Designing a minibinder against dihydrofolate reductase

The starting design is an 83-residue helical minibinder that lays its second and third helices against a dihydrofolate reductase from Alphaproteobacteria. All structures and outcomes here are computed, not measured.

Target: MFNFSLIVAVAENRVIGQNGSMPWDLPSDLSNFKKFTMNKPMIMGRKTWDSIGRPLPGRDNIVVTRQKKLKNDGVIFCENIEQSISKAEECAKKRNTKEIMVIGGEYLFNYFLKIASKIYYTQVHSSPDGDVFFPNFDKDLYNETFTGEITKMEGDSCSHRLKIFEKK

Starting design: MEEEKESWRELLERFKERIFDAIANDPDDKYLMFYQFWRRLLESKNKEEAVEKFRSFIERLAHLFSEDVRELFREALKELESQ

The predicted pose of the binder on its target:
């Protein structure tokens, strides 16, 4: 039995991206991203793949795109979400893990919110301009099982707080 | 003679390879942070905006990188400023 988890940093106005990148610098949140995704499959859309540029080591990089004939060492390209789920479950089994990460973007978050059991949600204390948004979700369907301290480490452009939501 | 079209962007592309090679052995969170910055840098409207963004990045974030990488950042900024 495999569980799907979303991992996302979300501004106060629900922005998660602008022009293919994040409109903040949060090095301390990138450490969390690495920690929660290491040794797990990651499902992402084509725009999210473009925003990371290279496959991230120690994790399966599974990209959903309708483009054919894509090839990149270290990346698994899937034509649709159903194929990405099959590939992610294969990868998770090989890694002996049950958690499959979904790292964006907006389309995949909309789909996987329906079946995800957990959301790693970094609340970013900013309201930047953006063109990609995290979907509204019914928080009453989730328990907030972790509420981190408000943090602004050296190099962070704004404060932020990790929250973990687990579906009831 | 055709004007040097966005010669500062060509300069940045040449430094990109050197910098990515230097951080290839660092944790991947440094790669992500630099890559996100680099994409924003290349979207600058002009050289002056790019210089300001790069200075700000160096002031806030360069300490997270090794000395070899920091030297590359400073070299790139100096060359960019002289364009």
């Amino acid at each position: 039995m495999f569980n799907f988890s979303l991992i996302v940093a979300v501004a106060e106005n629900r922005v998660i991206g602008q022009n293919g990148s994040m409109p903040w610098d949060l090095p301390s949140d990138l450490s969390n991203f690495k920690k929660f995704t290491m040794n797990k499959p990651m499902i992402m859309g084509r725009k999210t793949w473009d925003s990371i540029g290279r496959p991230l080591p120690g994790r399966d990089n599974i990209v959903v795109t309708r483009q054919k004939k894509l090839k990149n060492d270290g990346v698994i390209f899937c034509e649709n979400i159903e194929q990405s789920i099959s590939k992610a479950e294969e990868c998770a089994k090989k890694r002996n893990t049950k958690e499959i990460m979904v790292i964006g973007g907006e389309y995949l978050f909309n789909y996987f919110l329906k079946i995800a059991s957990k959301i790693y949600y970094t609340q970013v204390h900013s309201s930047p301009d953006g063109d990609v948004f995290f979907p509204n979700f019914d928080k009453d369907l989730y328990n907030e099982t972790f509420t981190g301290e408000i943090t602004k480490m050296e190099g962070d452009s704004c404060s932020h707080r990790l929250k973990i939501f687990e579906k009831k | 003679m055709e004007e040097e079209k966005e010669s500062w962007r060509e300069l940045l592309e040449r430094f990109k390879e050197r910098i990515f090679d230097a951080i290839a052995n660092d944790p991947d969170d440094k790669y992500l942070m630099f890559y996100q910055f680099w994409r924003r840098l290349l979207e600058s409207k002009n050289k002056e905006e790019a210089v300001e963004k790069f200075r700000s990045f160096i002031e806030r974030l360069a300490h997270l990188f090794s000395e070899d990488v920091r030297e590359l950042f400073r070299e790139a900024l100096k060359e960019l400023e002289s364009q």

The binder's second helix rests Leu32 in a hydrophobic patch formed by the target's Leu30, Phe33, Ile52 and Leu56, with polar contacts on either side. Its third helix lies across the target's Asp25, Pro27, Glu154 and Gly155. Mutations always refer to the binder.

1. The binder's Asp28 forms salt bridges with the target's Lys34 and Arg59, and its Leu61 lies against the target's Asp25, Pro27 and Gly155. Does D28S+L61W strengthen, weaken or preserve binding? Weakens it, by this estimate. No reliable placement emerges; the lost charge or tryptophan's bulk could be responsible.

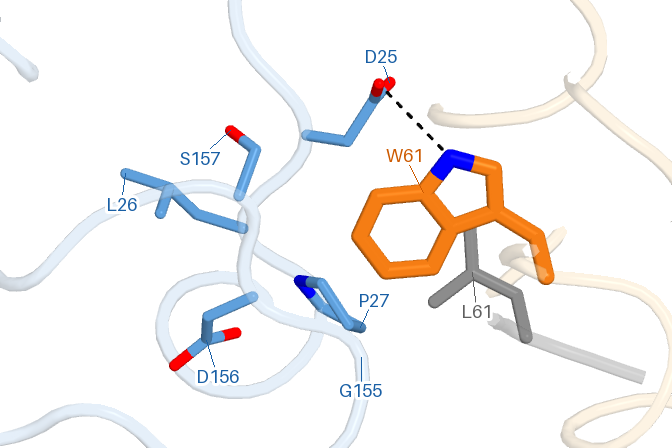
L61W beside the target's Asp25, Pro27 and Gly155, with the old side chain gray, the new one orange and target residues blue. Dashes in these pictures mark polar contacts in a single prediction; the description keeps to bonds found in a majority of the models.

2. Is D28W+L32Y, replacing that aspartate and the leucine in the hydrophobic patch, likely to harm binding? No, it is predicted to be neutral, and the starting design stays. Trp28 covers the target's Phe33, Ile52 and Leu56, while Tyr32 meets the target's Met22, Leu30 and Ile52. This packing, with new hydrogen bonds elsewhere, may offset the lost salt bridges.

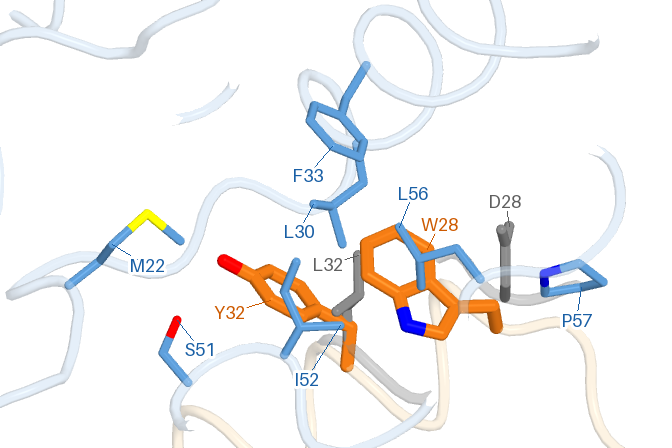
D28W+L32Y among the target's Met22, Leu30, Phe33, Ile52 and Leu56.

3. The binder's Arg39 hydrogen-bonds to the target backbone at Gly20 and Asp50, and its Arg60 pairs with the target's Asp25. Does R39Q+R60Y favour binding or disfavour it? The prediction disfavours it. The binding mode becomes uncertain, perhaps because neither replacement offers arginine's charge and reach.

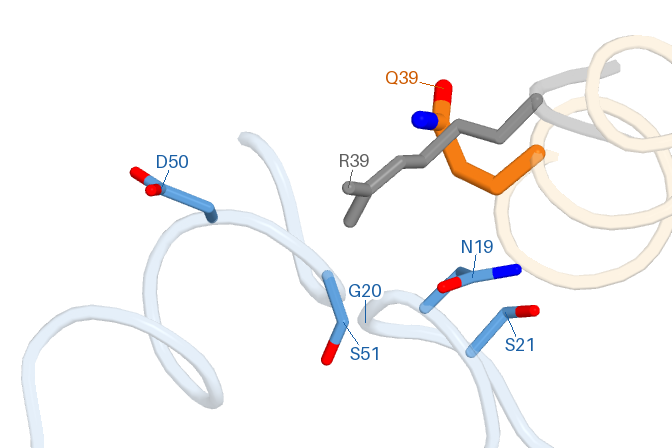
R39Q near the target's Gly20, Asp50 and Ser51.

4. The binder's Leu61 and Leu64 both touch the target's Pro27. Does L61E+L64I at least match the best design so far? No, it is predicted to fall short. No dependable complex results. Glutamate near the target's Asp25 may be repelled, though isoleucine's different shape could also matter.

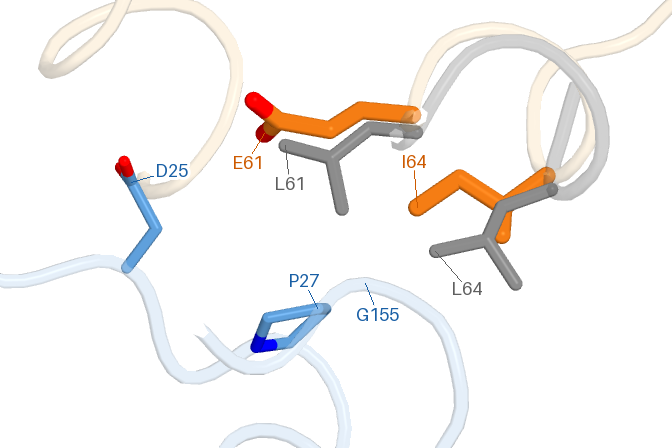
L61E+L64I by the target's Asp25, Pro27 and Gly155.

5. The binder's Arg40 and Arg60 both pair with the target's Asp25, and Arg40 also bonds to the target's Met22 backbone. Would R40Q+R60V tighten the grip? No, the modelled grip weakens. The binder finds no settled position, plausibly because the aspartate loses its positive partners.

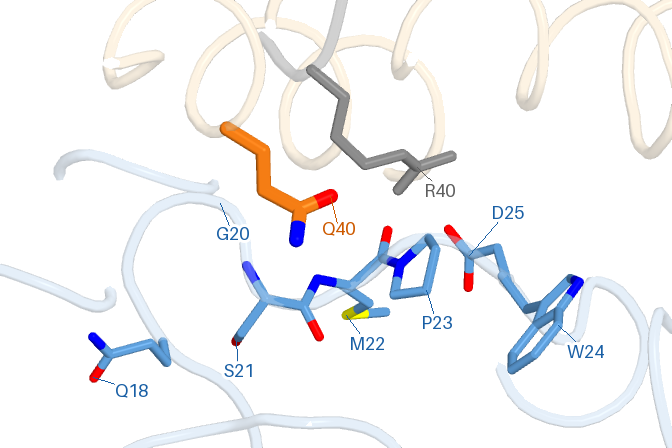
R40Q near the target's Met22, Trp24 and Asp25.

6. L32F+R60I changes the leucine in the hydrophobic patch and an arginine paired with the target's Asp25. What is our best estimate of its effect? Weaker binding, with no trustworthy pose. Since an aromatic ring at binder position 32 is tolerated in variant 2, the lost salt bridge is a reasonable suspect, though untested alone.

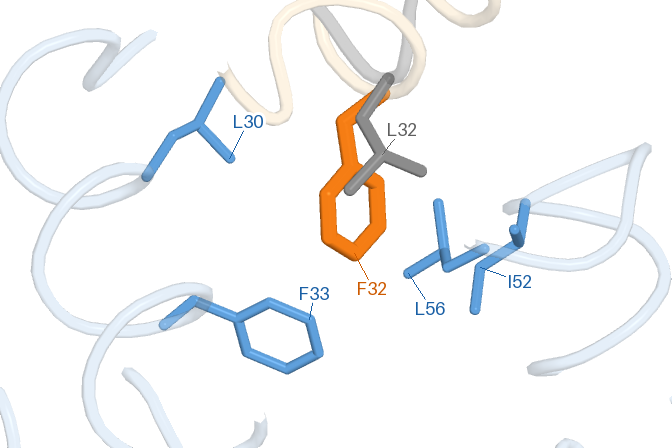
L32F among the target's Leu30, Phe33, Ile52 and Leu56.

7. The binder's Tyr31 rests against the target's Arg54, next to the binder's Leu32 in the patch. Is Y31K+L32H likely to be harmful? Yes, harm is predicted, and the placement is unresolved. Lysine may repel that arginine, and histidine is rather polar for the patch.

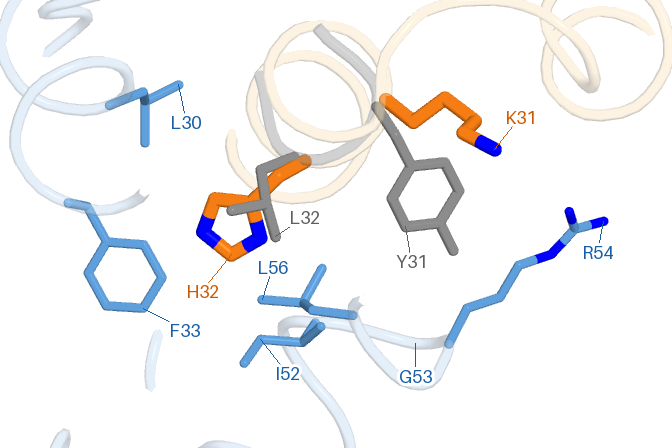
Y31K+L32H near the target's Leu30, Ile52, Arg54 and Leu56.

8. The binder's loop residue Pro27 only grazes the target's Lys34, whereas its Leu32 fills the patch. Does P27I+L32A favour binding? The calculation disfavours it and gives no clear pose. Alanine probably leaves a gap, and removing proline may loosen the loop.

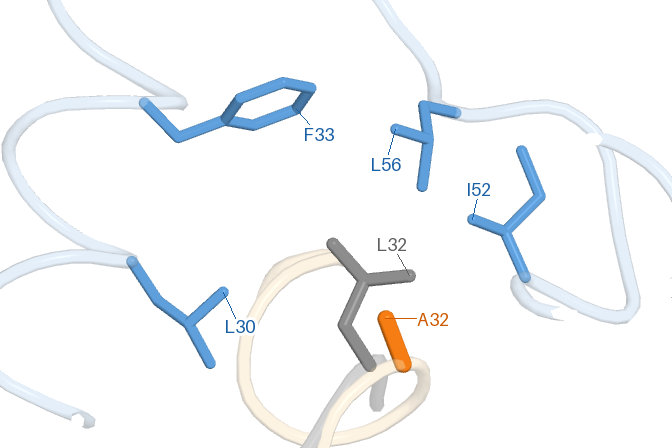
L32A facing the target's Leu30, Phe33, Ile52 and Leu56.

9. The binder's Asp28 pairs with the target's Lys34 and Arg59, while its Asp29 touches the target's Leu30 and hydrogen-bonds to Ser31. Does D28E+D29E measure up to the best design so far? Yes, it is predicted to surpass it, and both mutations carry forward. Glu28 holds the target's Arg59 and reaches Leu56, while Glu29 takes over the salt bridge to Lys34. The extra length seems to give each acid its own partner. The binder's Tyr31 and His63 also gain hydrogen bonds, to the target's Ile52 backbone and Glu154 respectively.

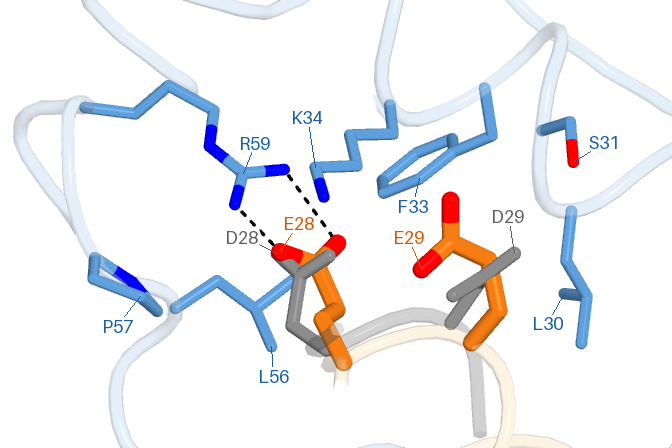
D28E+D29E beside the target's Leu30, Lys34, Leu56 and Arg59.

10. The binder's Met33 touches the target's Pro27, and its Tyr35 lies along the target's Ser51 to Gly53, bonding to the Asp50 backbone. Would M33L+Y35R strengthen the grip? Yes, in the prediction, and this becomes the best design so far. Leu33 adds contact with the target's Leu30, and Arg35 bonds to the target backbone at Asp50, Ser51 and Ile52. Arginine's hydrogen-bond donors probably suit the carbonyls at this helix end, although either mutation may contribute.

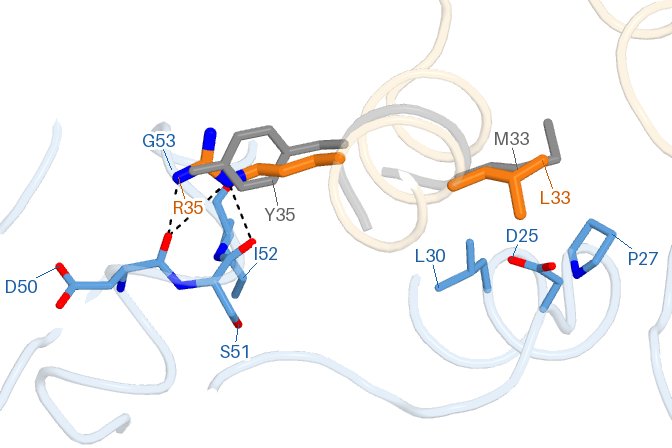
M33L+Y35R near the target's Pro27, Leu30 and Asp50 to Gly53.

11. The binder's Tyr31 now engages the target's Ile52 and Arg54, and its Leu61 still lies by the target's Asp25, Pro27 and Gly155. Does Y31H+L61K strengthen, weaken or preserve binding? Weakens it greatly, by this estimate, leaving no credible pose. Histidine may not reach as tyrosine does, and lysine may pack less well than leucine.

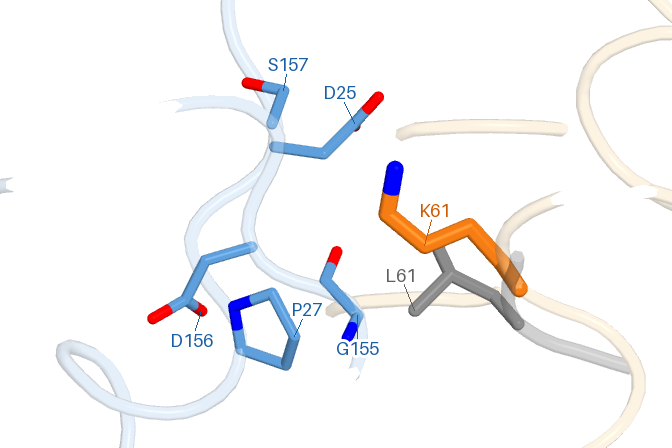
L61K beside the target's Asp25, Pro27 and Gly155.

12. The binder's Arg35 grips the target backbone from Asp50 to Ile52, and its His63 bonds to the target's Glu154. Is R35T+H63L likely to do harm? Yes, it is expected to. Thr35 keeps only the bond to the target's Ser51, and Leu63 scarcely meets Glu154. Threonine appears too short, and leucine's side chain cannot hydrogen-bond.

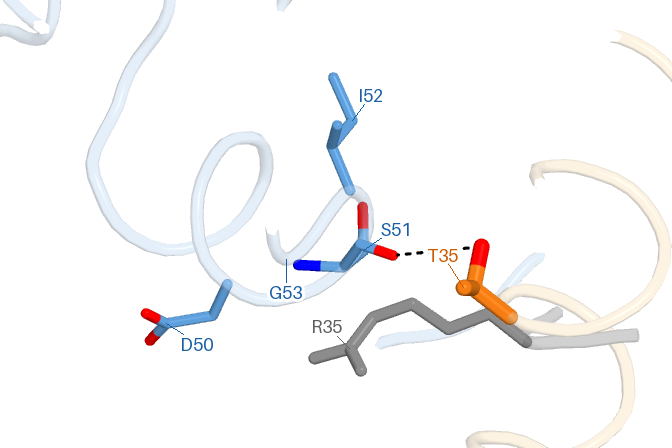
R35T facing the target's Asp50 to Gly53.

13. Does R35D+H63Y, replacing the same hydrogen-bonding pair, favour binding? The prediction goes against it. Asp35 forms a salt bridge with the target's Arg54 but gives up the backbone bonds, while Tyr63 touches the target's Glu154 without bonding. The new charge pair apparently cannot repay these losses.

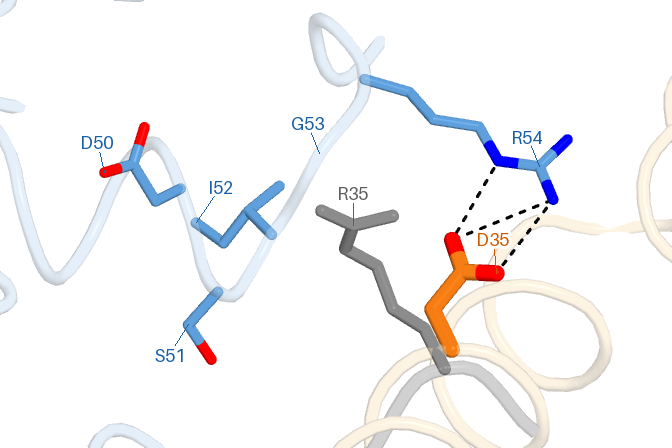
R35D near the target's Asp50 to Arg54.

14. The binder's Glu28 contacts the target's Lys34, Leu56 and Arg59, while its Phe37 only brushes the target's Asp25. Does E28D+F37I equal the best design so far? No, it falls short in the calculation. Asp28 keeps its salt bridge to the target's Arg59 but trades Lys34 and Leu56 for Pro57, and Ile37 stays peripheral. Shorter reach may be the cost, or isoleucine may disturb the binder's own packing.

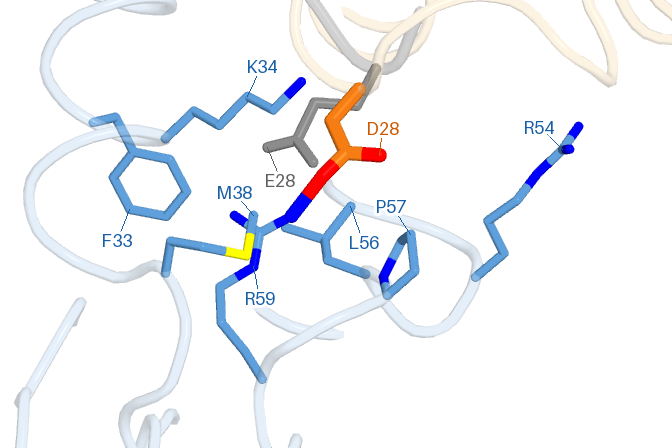
E28D among the target's Lys34, Leu56, Pro57 and Arg59.

15. The binder's Tyr31 meets the target's Ile52 and Arg54, and its Gln36 lies against the target's Met22. Would Y31N+Q36E improve the grip? No, the predicted grip is far weaker, with no convincing arrangement. Asparagine lacks tyrosine's broad ring, and glutamate may put a charge on a nonpolar surface.

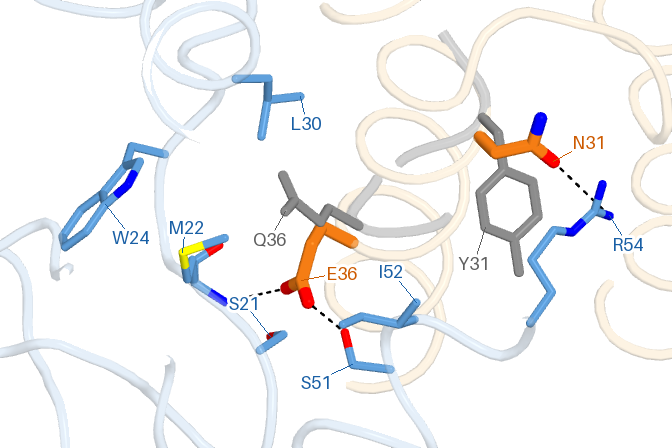
Y31N+Q36E near the target's Met22, Ile52 and Arg54.

16. The binder's Lys16, in its first helix, has no lasting target contact, and its Glu43 touches the target's Asn19. What should we expect from K16A+E43G? Stronger binding, by this estimate, so both mutations are kept. Neither new residue holds steady contact. The binder's Gln36 backbone gains a bond to the target's Ser21, while the binder's Glu28 leaves the target's Leu56. These contacts do not clearly explain the gain.

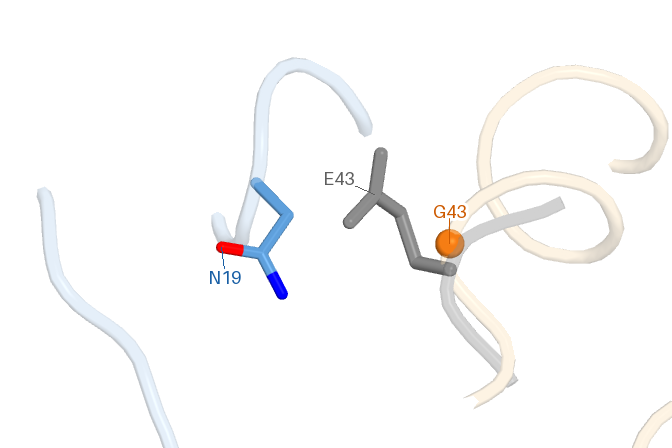
E43G beside the target's Asn19.

17. The binder's Glu28 contacts the target's Lys34 and Arg59, and its Leu32 touches the target's Leu30, Ile52 and Leu56. Is E28P+L32F likely to be harmful? Yes, according to the prediction. Pro28 meets the target's Pro57 without a salt bridge, and Phe32 swaps the target's Leu56 for Met22. The binder's Tyr31 and Arg35 lose their bonds to the target's Ile52, suggesting a shifted helix.

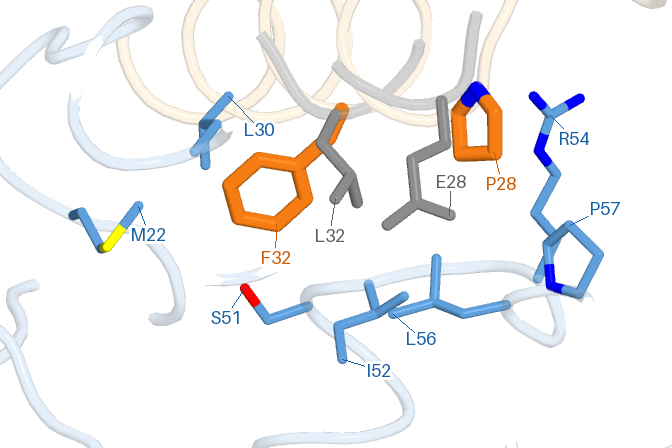
E28P+L32F near the target's Met22, Leu30, Ile52 and Pro57.

Variant 16 is the best overall, carrying K16A+D28E+D29E+M33L+Y35R+E43G. It is predicted to bind far better than the start, with a confidently modelled interface.

Final design: MEEEKESWRELLERFAERIFDAIANDPEEKYLLFRQFWRRLLGSKNKEEAVEKFRSFIERLAHLFSEDVRELFREALKELESQ

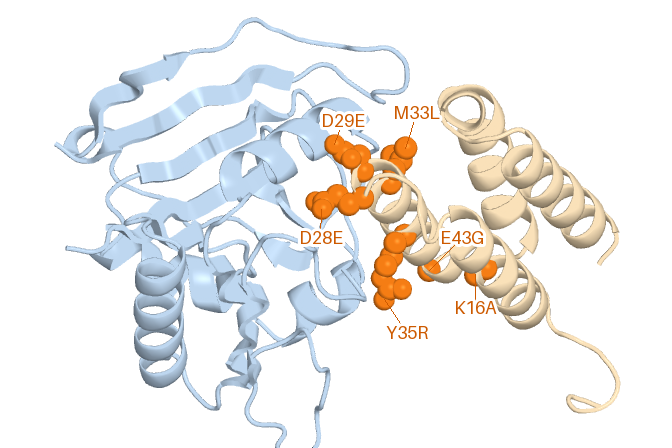
The final complex, with the target pale blue, the binder pale orange and side chains that differ from the start as orange spheres.

So what does this target want? Because the mutations come in pairs, individual preferences remain inferences. In the binder's second helix, the predictions favour glutamates at 28 and 29 for the target's Arg59 and Lys34, and leucines at 32 and 33 for the hydrophobic surface around the target's Leu30. They favour tyrosine at binder position 31 against the target's Arg54, and long hydrogen-bond donors, arginines at binder positions 35 and 39, for the target backbone around Asp50. The binder's Arg40 and Arg60 balance the target's Asp25, its Leu61 and Leu64 cover the target's Pro27, and its His63 meets the target's Glu154.

On the binder, the predictions argue against removing those arginines, placing a short or acidic residue at 35, replacing Tyr31, or putting charge or bulk at 61. Alanine, histidine and phenylalanine at 32 all appear in poorer variants, while tyrosine there, paired with Trp28, only breaks even.